Mutating a minibinder against the leucine-responsive regulatory protein

The target was the leucine-responsive regulatory protein, a transcriptional regulator of the Lrp/AsnC family.

Target sequence: MNLDKYDRMLLDALLHNGRASFAQLAKLVNLSAPAVAERVAKLEASGVITGYEAKVDLSKVGLPIQCMIELRMASHGNQQAYDDLWKIPELIQCYRVTGDPCVIMRAAVDSMPHLEDLINRIAQFGFSKTSIVLSTGVERSLPSGHLQPQGKQERTPVKNRADA

Starting binder sequence: GLSEKSLKFLALIIVVMNNQEYMENPKEAAKEVKKEGSKILSKKEMKGLLKSFKKEYKVKNYQKGFLKELKKELS

Folding the sequences together gives this model.
């Protein structure tokens, strides 16, 4: 699917405000609301937009401890082991990766006993290394500037934000 | 309640205590916890949290060496 300049503008707007109305989007991109609705529907139907969800501050919902877990599976060819791993409810992101660890995961837990229990459950799959997340620097859905409509992406100097 | 920074430090202790390589190298493990903990807490704060942790956490024998070395590092 080829994204024209309006598709890119609509995607960028929705990435900043997923609750933007078609009227708000229409004003932003200088299209009619029906034209916006049609384009958004096509982006959804084609799978360019895979869904919408609220962003949540985990510490404010009782999950103040985040960790990154690197895991080298004991059973490399066992798809059932991966399927069982994916069912662990504390895991919020899971990636099969190349290199020495087979899987890299992010998890969230509510307490130190909960963390210890998770570590012990992960250890049943192989050898793991857990790192505590001290802070989050940036969370973006796309690389900065990827949706610019001018044909070339500008390289923007990266600034450290003093955000929590 | 414990502050978020305090919870992260205690969580770091849990992570290290459940890592076989670190428990086989308790002096190195203690130095790592001090180094990483110092990114978010003062030495005094870490020392106080370690004292509270040892009162509440049921430590296994193979973990005692690490906790002794960490106490030394935070002295």
């Amino acid at each position: 699917m080829n994204l024209d300049k309006y598709d890119r503008m609509l995607l960028d707007a929705l990435l900043h405000n997923g609750r933007a109305s078609f009227a708000q989007l229409a004003k932003l991109v200088n299209l009619s609301a029906p034209a916006v609705a049609e384009r958004v529907a096509k982006l959804e139907a084609s799978g360019v937009i895979t869904g919408y969800e609220a962003k949540v501050d985990l510490s404010k919902v009782g999950l103040p401890i985040q960790c990154m877990i690197e895991l080298r599976m004991a059973s490399h060819g066992n798809q059932q082991a991966y399927d069982d791993l994916w069912k662990i409810p504390e895991l919020i992101q899971c990636y099969r990766v190349t290199g020495d660890p087979c899987v890299i995961m992010r998890a969230a837990v509510d307490s130190m006993p909960h963390l210890e229990d998770l570590i012990n459950r992960i250890a049943q799959f192989g050898f793991s290394k857990t790192s505590i997340v001290l802070s989050t620097g940036v969370e973006r859905s796309l690389p900065s500037g990827h949706l610019q409509p001018q044909g070339k992406q500008e390289r923007t100097p990266v600034k450290n934000r003093a955000d929590a | 309640g414990l502050s978020e920074k305090s919870l992260k430090f205690l969580a770091l202790i849990i992570v290290v205590m459940n890592n076989q390589e670190y428990m086989e190298n308790p002096k190195e493990a203690a130095k790592e916890v001090k180094k990483e903990g110092s990114k978010i807490l003062s030495k005094k704060e870490m020392k106080g949290l370690l004292k509270s942790f040892k009162k509440e956490y049921k430590v296994k024998n193979y973990q005692k060496g690490f906790l002794k070395e960490l106490k030394k590092e935070l002295s």

All structures and effects on binding described here were predicted by computer, and none was measured in a laboratory.

Round 1 changed the binder's Ile14 to Val and Lys39 to Arg. Under these mutations, predicted affinity hardly moved, and the starting design remained the template, the design on which new mutations were made. In the first helix, valine lay against the target's Met112, Leu115 and Glu116, as isoleucine had. In the second, arginine kept lysine's contact with target Leu134. Binder Asn18 lost a hydrogen bond to target Glu116.

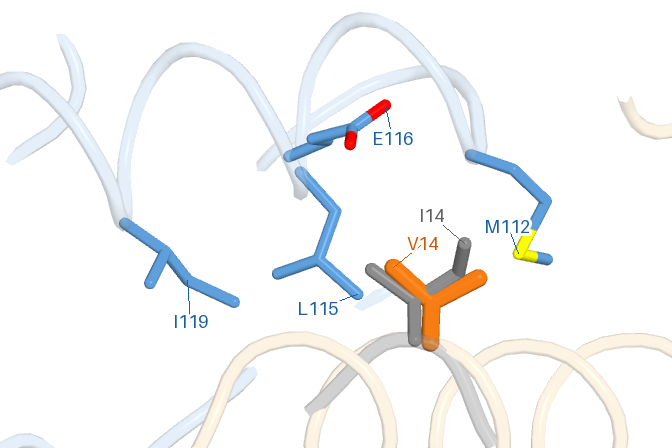
Ile14 to Val, with the old side chain in gray, the new one in orange, and target Met112, Leu115, Glu116 and Ile119 in blue. Here and below, any dashes link polar atoms that lie close in one sampled model; the text goes by what most predictions agree on, which may be fewer bonds.

Round 2 changed Val15 to Ala in the binder's first helix. In silico, affinity improved, and this variant became the template. Alanine touched the same target residues as valine, Thr130 and Ile132, so the smaller side chain may simply have fitted a tight space more comfortably.

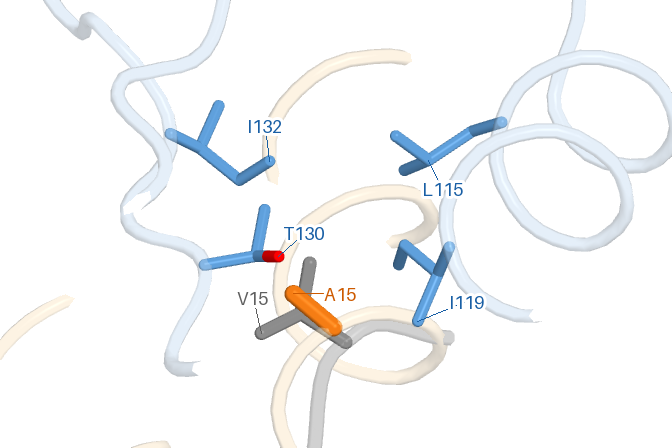
Val15 to Ala, with target Leu115, Ile119, Thr130 and Ile132.

Round 3 introduced Asn19 to Gln and Glu36 to Gln into the template. They produced no net change in predicted binding and were not kept. Loop residue 19 traded a hydrogen bond to the backbone of target Ser128 for contact with neighboring Lys129. Binder residue 36, which had only grazed target Leu134, had little to lose.

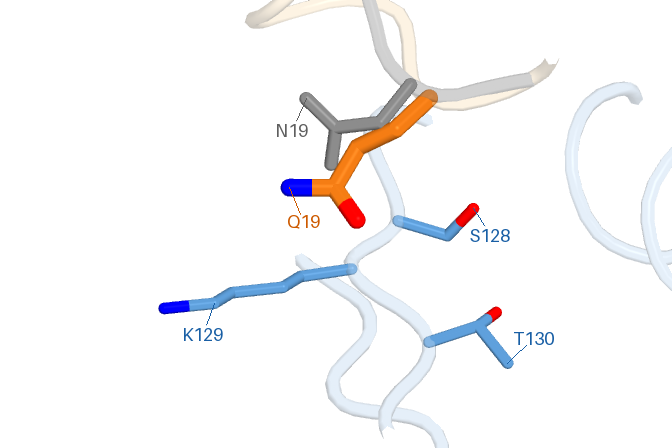
Asn19 to Gln, with target Ser128, Lys129 and Thr130.

In round 4, Asn18 to Thr was modeled at the end of the binder's first helix, and the complex was destabilized. Asparagine had brushed the target's Glu116, Ile119 and Asn120, whereas threonine settled against Ile119. A short, branched side chain may suit this partly polar patch less well. Asn18 stayed.

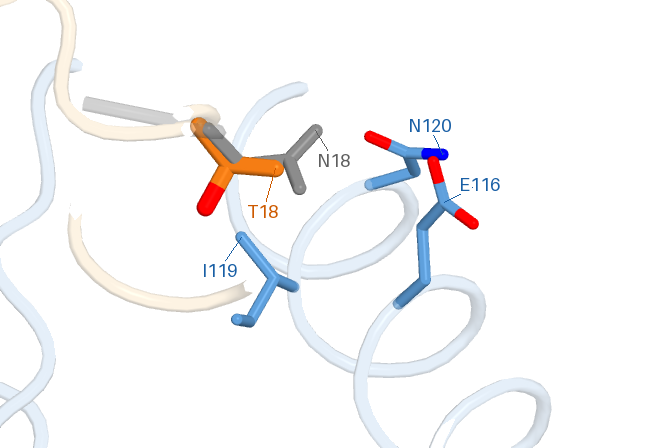
Asn18 to Thr, with target Glu116, Ile119 and Asn120.

Round 5 combined Ile14 to Val with Tyr57 to Trp. The variant was predicted to engage the target more strongly than the template did, and replaced it. In a binder loop, Tyr57 had rested on target Met112, while the larger tryptophan also covered Pro113 and Glu116. Val14 added target Met112 to its position's contacts, and binder Gln20 gained contact with target Phe127 and a hydrogen bond to the Ser128 backbone. The broader ring is a plausible source of the gain, though neither mutation was tested alone.

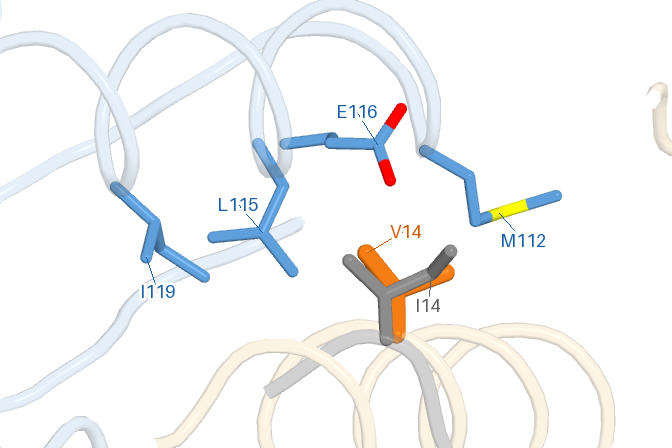
Ile14 to Val, with target Met112, Leu115, Glu116 and Ile119.

Round 6 compared Ala15 to Met with the template. Its predicted binding was judged far worse, and alanine stayed. Methionine kept the contacts with target Thr130 and Ile132 and reached Ile119, but binder Gln20 lost its hold on target Phe127 and Ser128. Extra bulk here probably disturbed how the helix and the following loop sat.

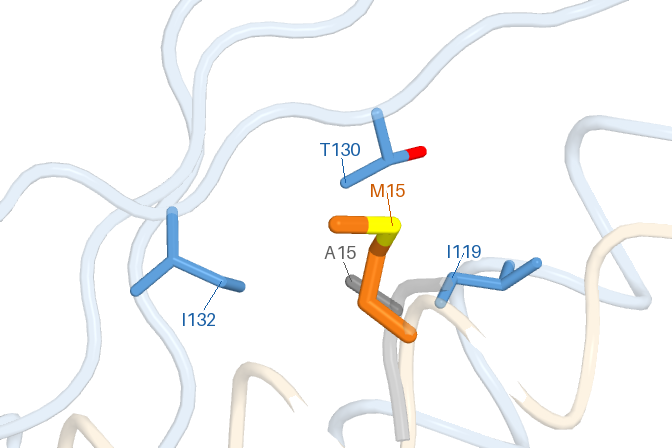
Ala15 to Met, with target Ile119, Thr130 and Ile132.

Round 7 changed Glu36 to Leu in the binder's second helix. Computed affinity stayed about level, and the template was unchanged. Neither side chain made lasting contact with the target, which may explain why exchanging a charge for a hydrophobic group mattered so little.

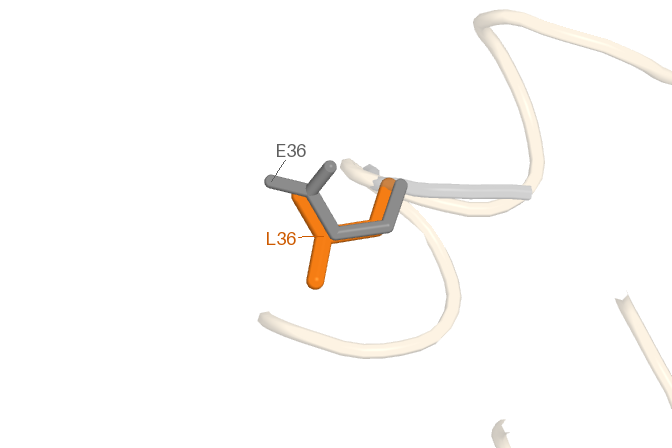
Glu36 to Leu, with no target residue near enough to be drawn.

Round 8 paired Leu7 to Ile with Ala15 to Leu, both in the first helix. In silico, affinity declined steeply relative to the template, and the pair was dropped. Ile7 held on to target Pro64 and Ile65 but lost Met112. Leu15 still met target Thr130 and Ile132, yet binder Gln20 again lost its contacts. The resemblance to round 6 suggests crowding at position 15, although Ile7 may have contributed.

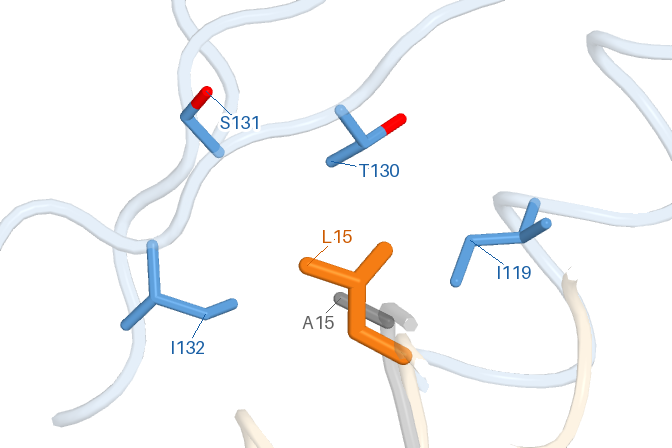
Ala15 to Leu, with target Ile119, Thr130, Ser131 and Ile132.

Round 9 introduced Leu7 to Met and Asn19 to Asp. Together they produced a gain in predicted binding, and both entered the template. Met7 retained target Pro64 and Met112 while giving up Ile65. Asp19 only skimmed target Ser128 and Lys129, where asparagine had leaned on Lys129. Next door, binder Gln20 gained a hydrogen bond to the backbone of target Gly126. A better seated loop could explain the gain, but neither mutation can be credited individually.

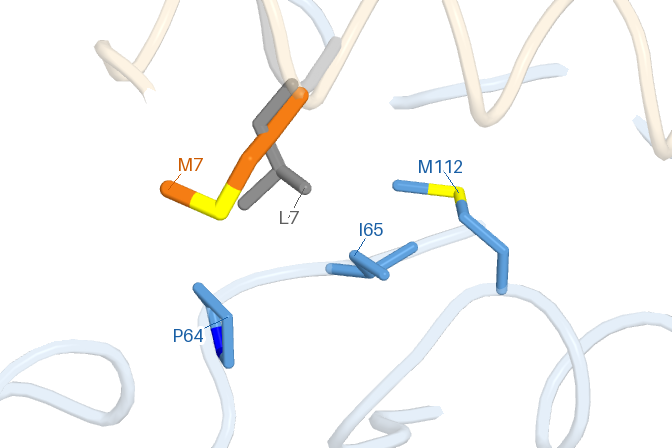
Leu7 to Met, with target Pro64, Ile65 and Met112.

When Asn18 to Ala and Gln63 to Glu were modeled in round 10, the complex was destabilized, so neither was kept. Both original binder residues had hydrogen-bonded to target Glu116. Alanine, which has no polar side chain, touched target Ile119 instead, while Glu63, in the binder's fourth helix, put a negative charge near Glu116. Lost bonds and repulsion may both have hurt.

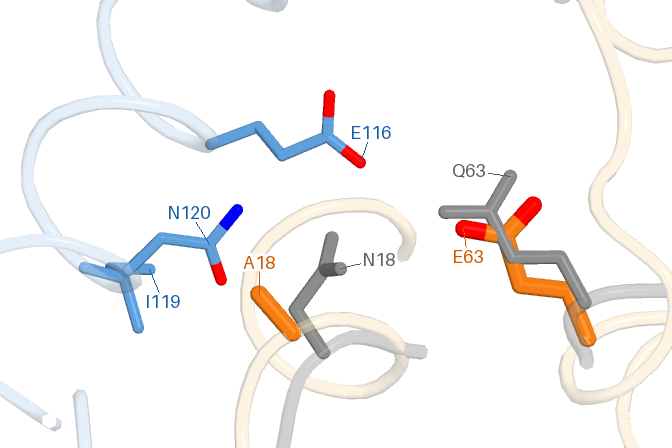
Asn18 to Ala and Gln63 to Glu, with target Glu116, Ile119 and Asn120.

Round 11 tried Lys8 to Met and Ile40 to Tyr. This variant was predicted to engage the target less strongly than the template and was set aside. In the first helix, Lys8 had lain along target Ile132 and Leu134 and hydrogen-bonded to the Leu134 backbone. Methionine kept only the packing against Leu134. Tyr40, in the binder's second helix, met that leucine more fully than isoleucine had, but apparently did not compensate.

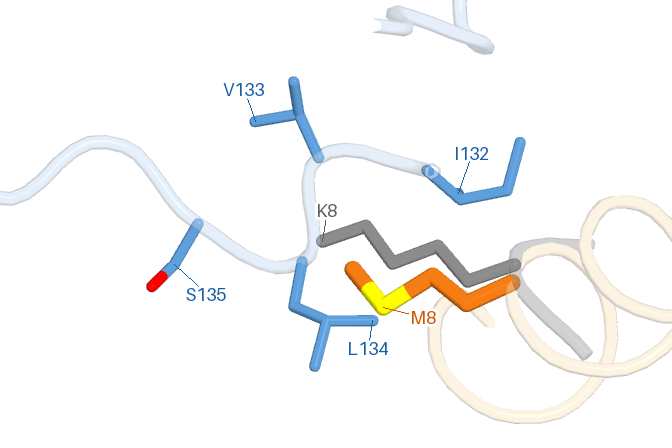
Lys8 to Met, with target Ile132, Val133, Leu134 and Ser135.

Round 12 weighed two loop mutations, Asp19 to Trp and Glu21 to Ile, against the template. Predicted binding was far worse, and both were discarded. Trp19 made fuller contact with target Lys129, and Ile21, like glutamate, scarcely reached target Phe127. Binder Gln20, between them, lost its bond to target Gly126. The hydrophobic pair may have distorted the loop, but the contacts do not explain so large a drop.

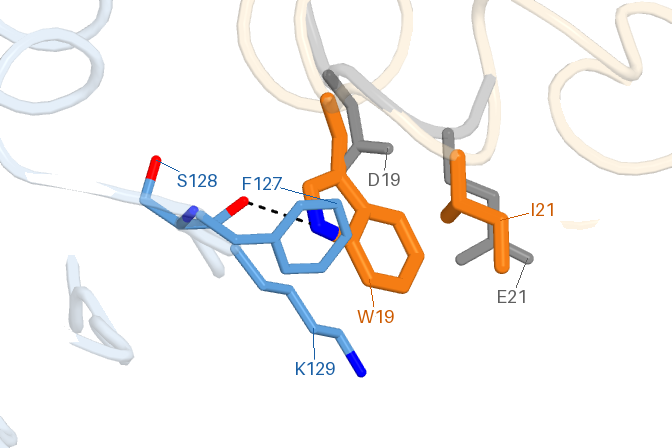
Asp19 to Trp and Glu21 to Ile, with target Phe127, Ser128 and Lys129.

Round 13 changed Met7 to Leu and Trp57 to Ala. Under this pair, predicted affinity moved sharply downward, and the template stood. Leucine kept methionine's contacts and regained target Ile65, but alanine lost the tryptophan's hold on target Met112, Pro113 and Glu116. The binder's Asn18 and Gln63 also lost their hydrogen bonds to Glu116, and its Lys60 lost a salt bridge to it. The ring may help hold those polar partners in place.

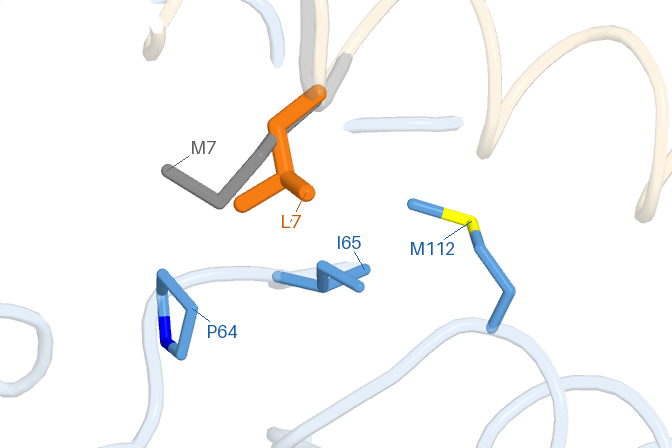
Met7 to Leu, with target Pro64, Ile65 and Met112.

Round 14 changed only Gln20 to Val. Computed affinity declined relative to the template, so glutamine stayed. From its loop, it had hydrogen-bonded to the backbone of target Gly126 and Ser128 and rested against Phe127. Valine made only glancing contact with Phe127, which suggests that the position benefits from both reach and a polar tip.

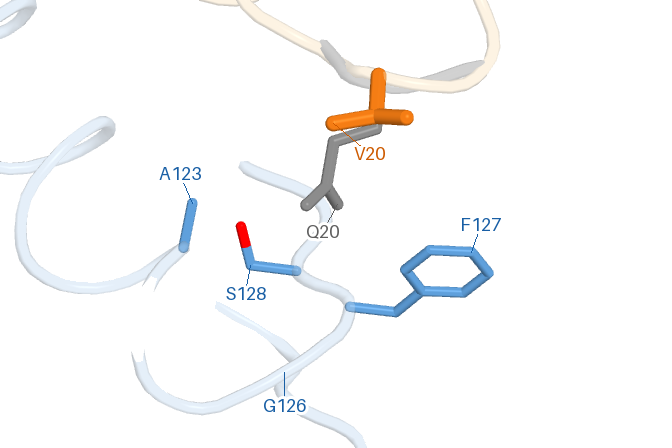
Gln20 to Val, with target Ala123, Gly126, Phe127 and Ser128.

Round 15 introduced Ala15 to Gln and Gln20 to Asp. They produced a large loss in predicted binding and were not carried forward. Gln15 kept alanine's contacts and added a hydrogen bond to the backbone of target Thr130, but the shorter Asp20 lost all steady contact. Binder Lys60 and Gln63 also let go of target Glu116. Crowding at position 15 and a detached loop probably outweighed the new bond.

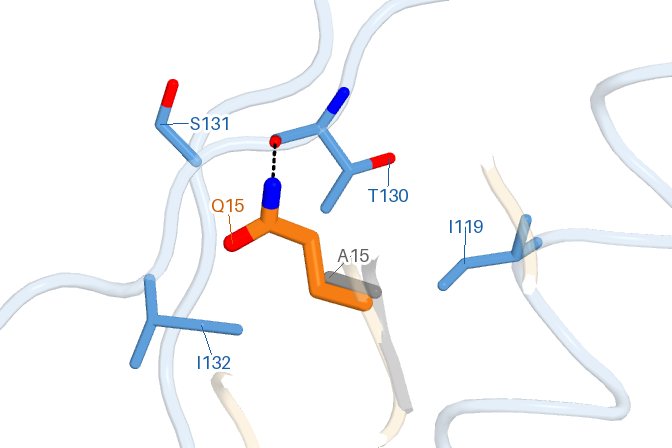
Ala15 to Gln, with target Ile119, Thr130, Ser131 and Ile132.

When Trp57 to Asn and Gln63 to Arg were modeled in round 16, the complex was greatly destabilized, and the template was retained. Neither new side chain engaged the target, even though arginine could in principle pair with its Glu116. Gone were the tryptophan's packing on target Met112, Pro113 and Glu116, and the hydrogen bonds from binder residues 18 and 63 to that glutamate.

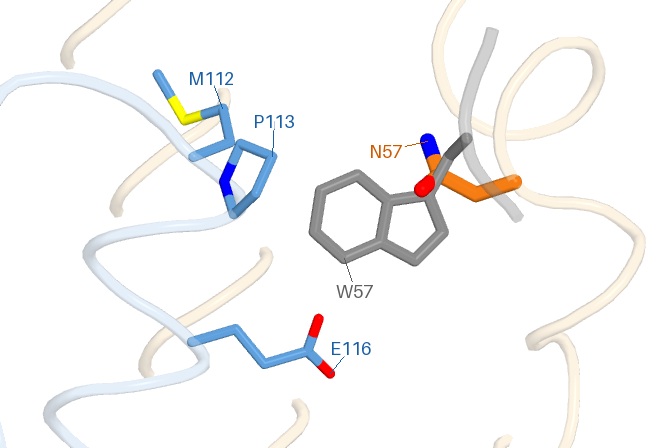
Trp57 to Asn, with target Met112, Pro113 and Glu116.

Round 17 combined Ala11 to Lys with Gln20 to Met. The variant was predicted to engage the target far less strongly than the template and was rejected. Ala11, in the first helix, had nestled against target Met112 and Ile132, a setting likely to disfavor a long, charged side chain. Methionine, for its part, lacks the amide that glutamine offered the target backbone. The variant could not be placed reliably, so its contacts are unknown and these explanations tentative.

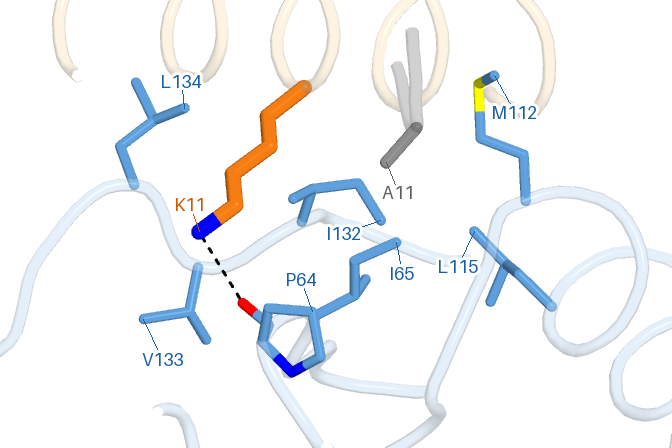
Ala11 to Lys, with target residues including Ile65, Met112, Leu115 and Ile132.

Round 18 compared Ala11 to Leu plus Ile40 to Phe with the template. Modeled binding was judged far worse, and neither was adopted. Leu11 added target Ile65 to alanine's contacts, but binder Met7 came away from target Pro64. Phe40 lost isoleucine's faint contact with target Leu134. Even a hydrophobic residue may be too large at position 11, though the pairing leaves that unproven.

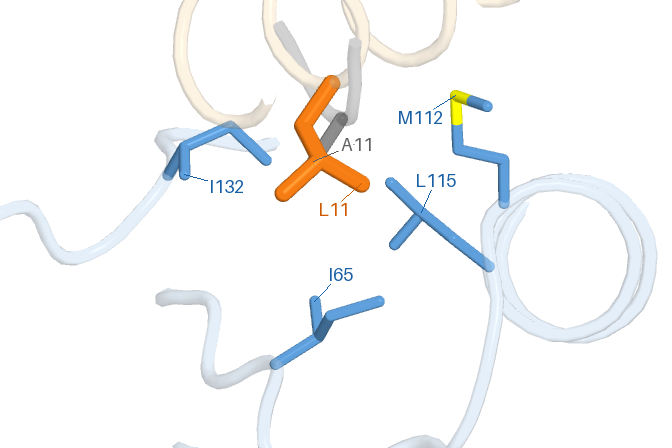
Ala11 to Leu, with target Ile65, Met112, Leu115 and Ile132.

Round 19 changed Leu10 to Lys and Trp57 to Gly. Under these mutations, predicted affinity fell a long way, and both were dropped. In the first helix, Lys10 touched target Met112 as leucine had, but brought a charge toward a hydrophobic surface. Gly57 kept none of the tryptophan's contacts, and binder Asn18 and Gln20 lost their hydrogen bonds to the target. As in rounds 13 and 16, removing the ring was a likely contributor.

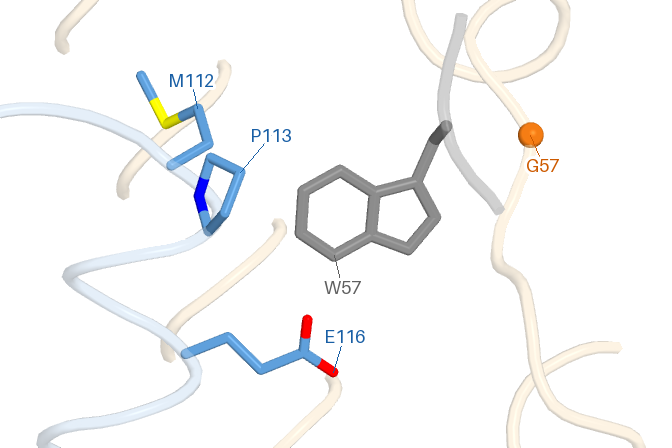
Trp57 to Gly, with target Met112, Pro113 and Glu116.

The best design was the template from round 9, carrying Leu7 to Met, Ile14 to Val, Val15 to Ala, Asn19 to Asp and Tyr57 to Trp. It was predicted to bind far better than the starting design, and its interface was modeled with confidence.

Final binder sequence: GLSEKSMKFLALIVAVMNDQEYMENPKEAAKEVKKEGSKILSKKEMKGLLKSFKKEWKVKNYQKGFLKELKKELS

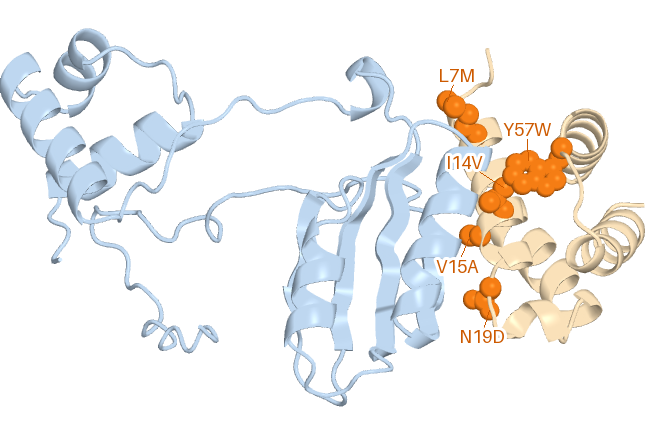
The final complex, with the target in pale blue, the binder in pale orange, and side chains that differ from the start as orange spheres.

For this target, the predictions favor a binder helix with a mostly hydrophobic face. Met7, Leu10 and Val14 gather around target Met112, while Ala11 and Ala15 sit close against target Ile132. Small side chains appear to suit those two positions: every variant that enlarged either alanine had much weaker predicted binding, though only position 15 was tested alone. Binder position 57 appears to want a large aromatic residue such as tryptophan, spread over target Met112, Pro113 and Glu116.

Around that core, the predictions favor polar side chains that reach specific partners. Binder Lys8 bonds to the backbone of target Leu134, binder Gln20 to the backbone of target Gly126 and Ser128, and binder Asn18, Lys60 and Gln63 to target Glu116. Changes at binder positions 36 and 39 appear to offer little. The predictions argue against bulk at binder positions 11 and 15, a small residue at 57, hydrophobic replacements in the loop from 19 to 21, charges aimed at the hydrophobic patch, and an acidic side chain beside the target's Glu116.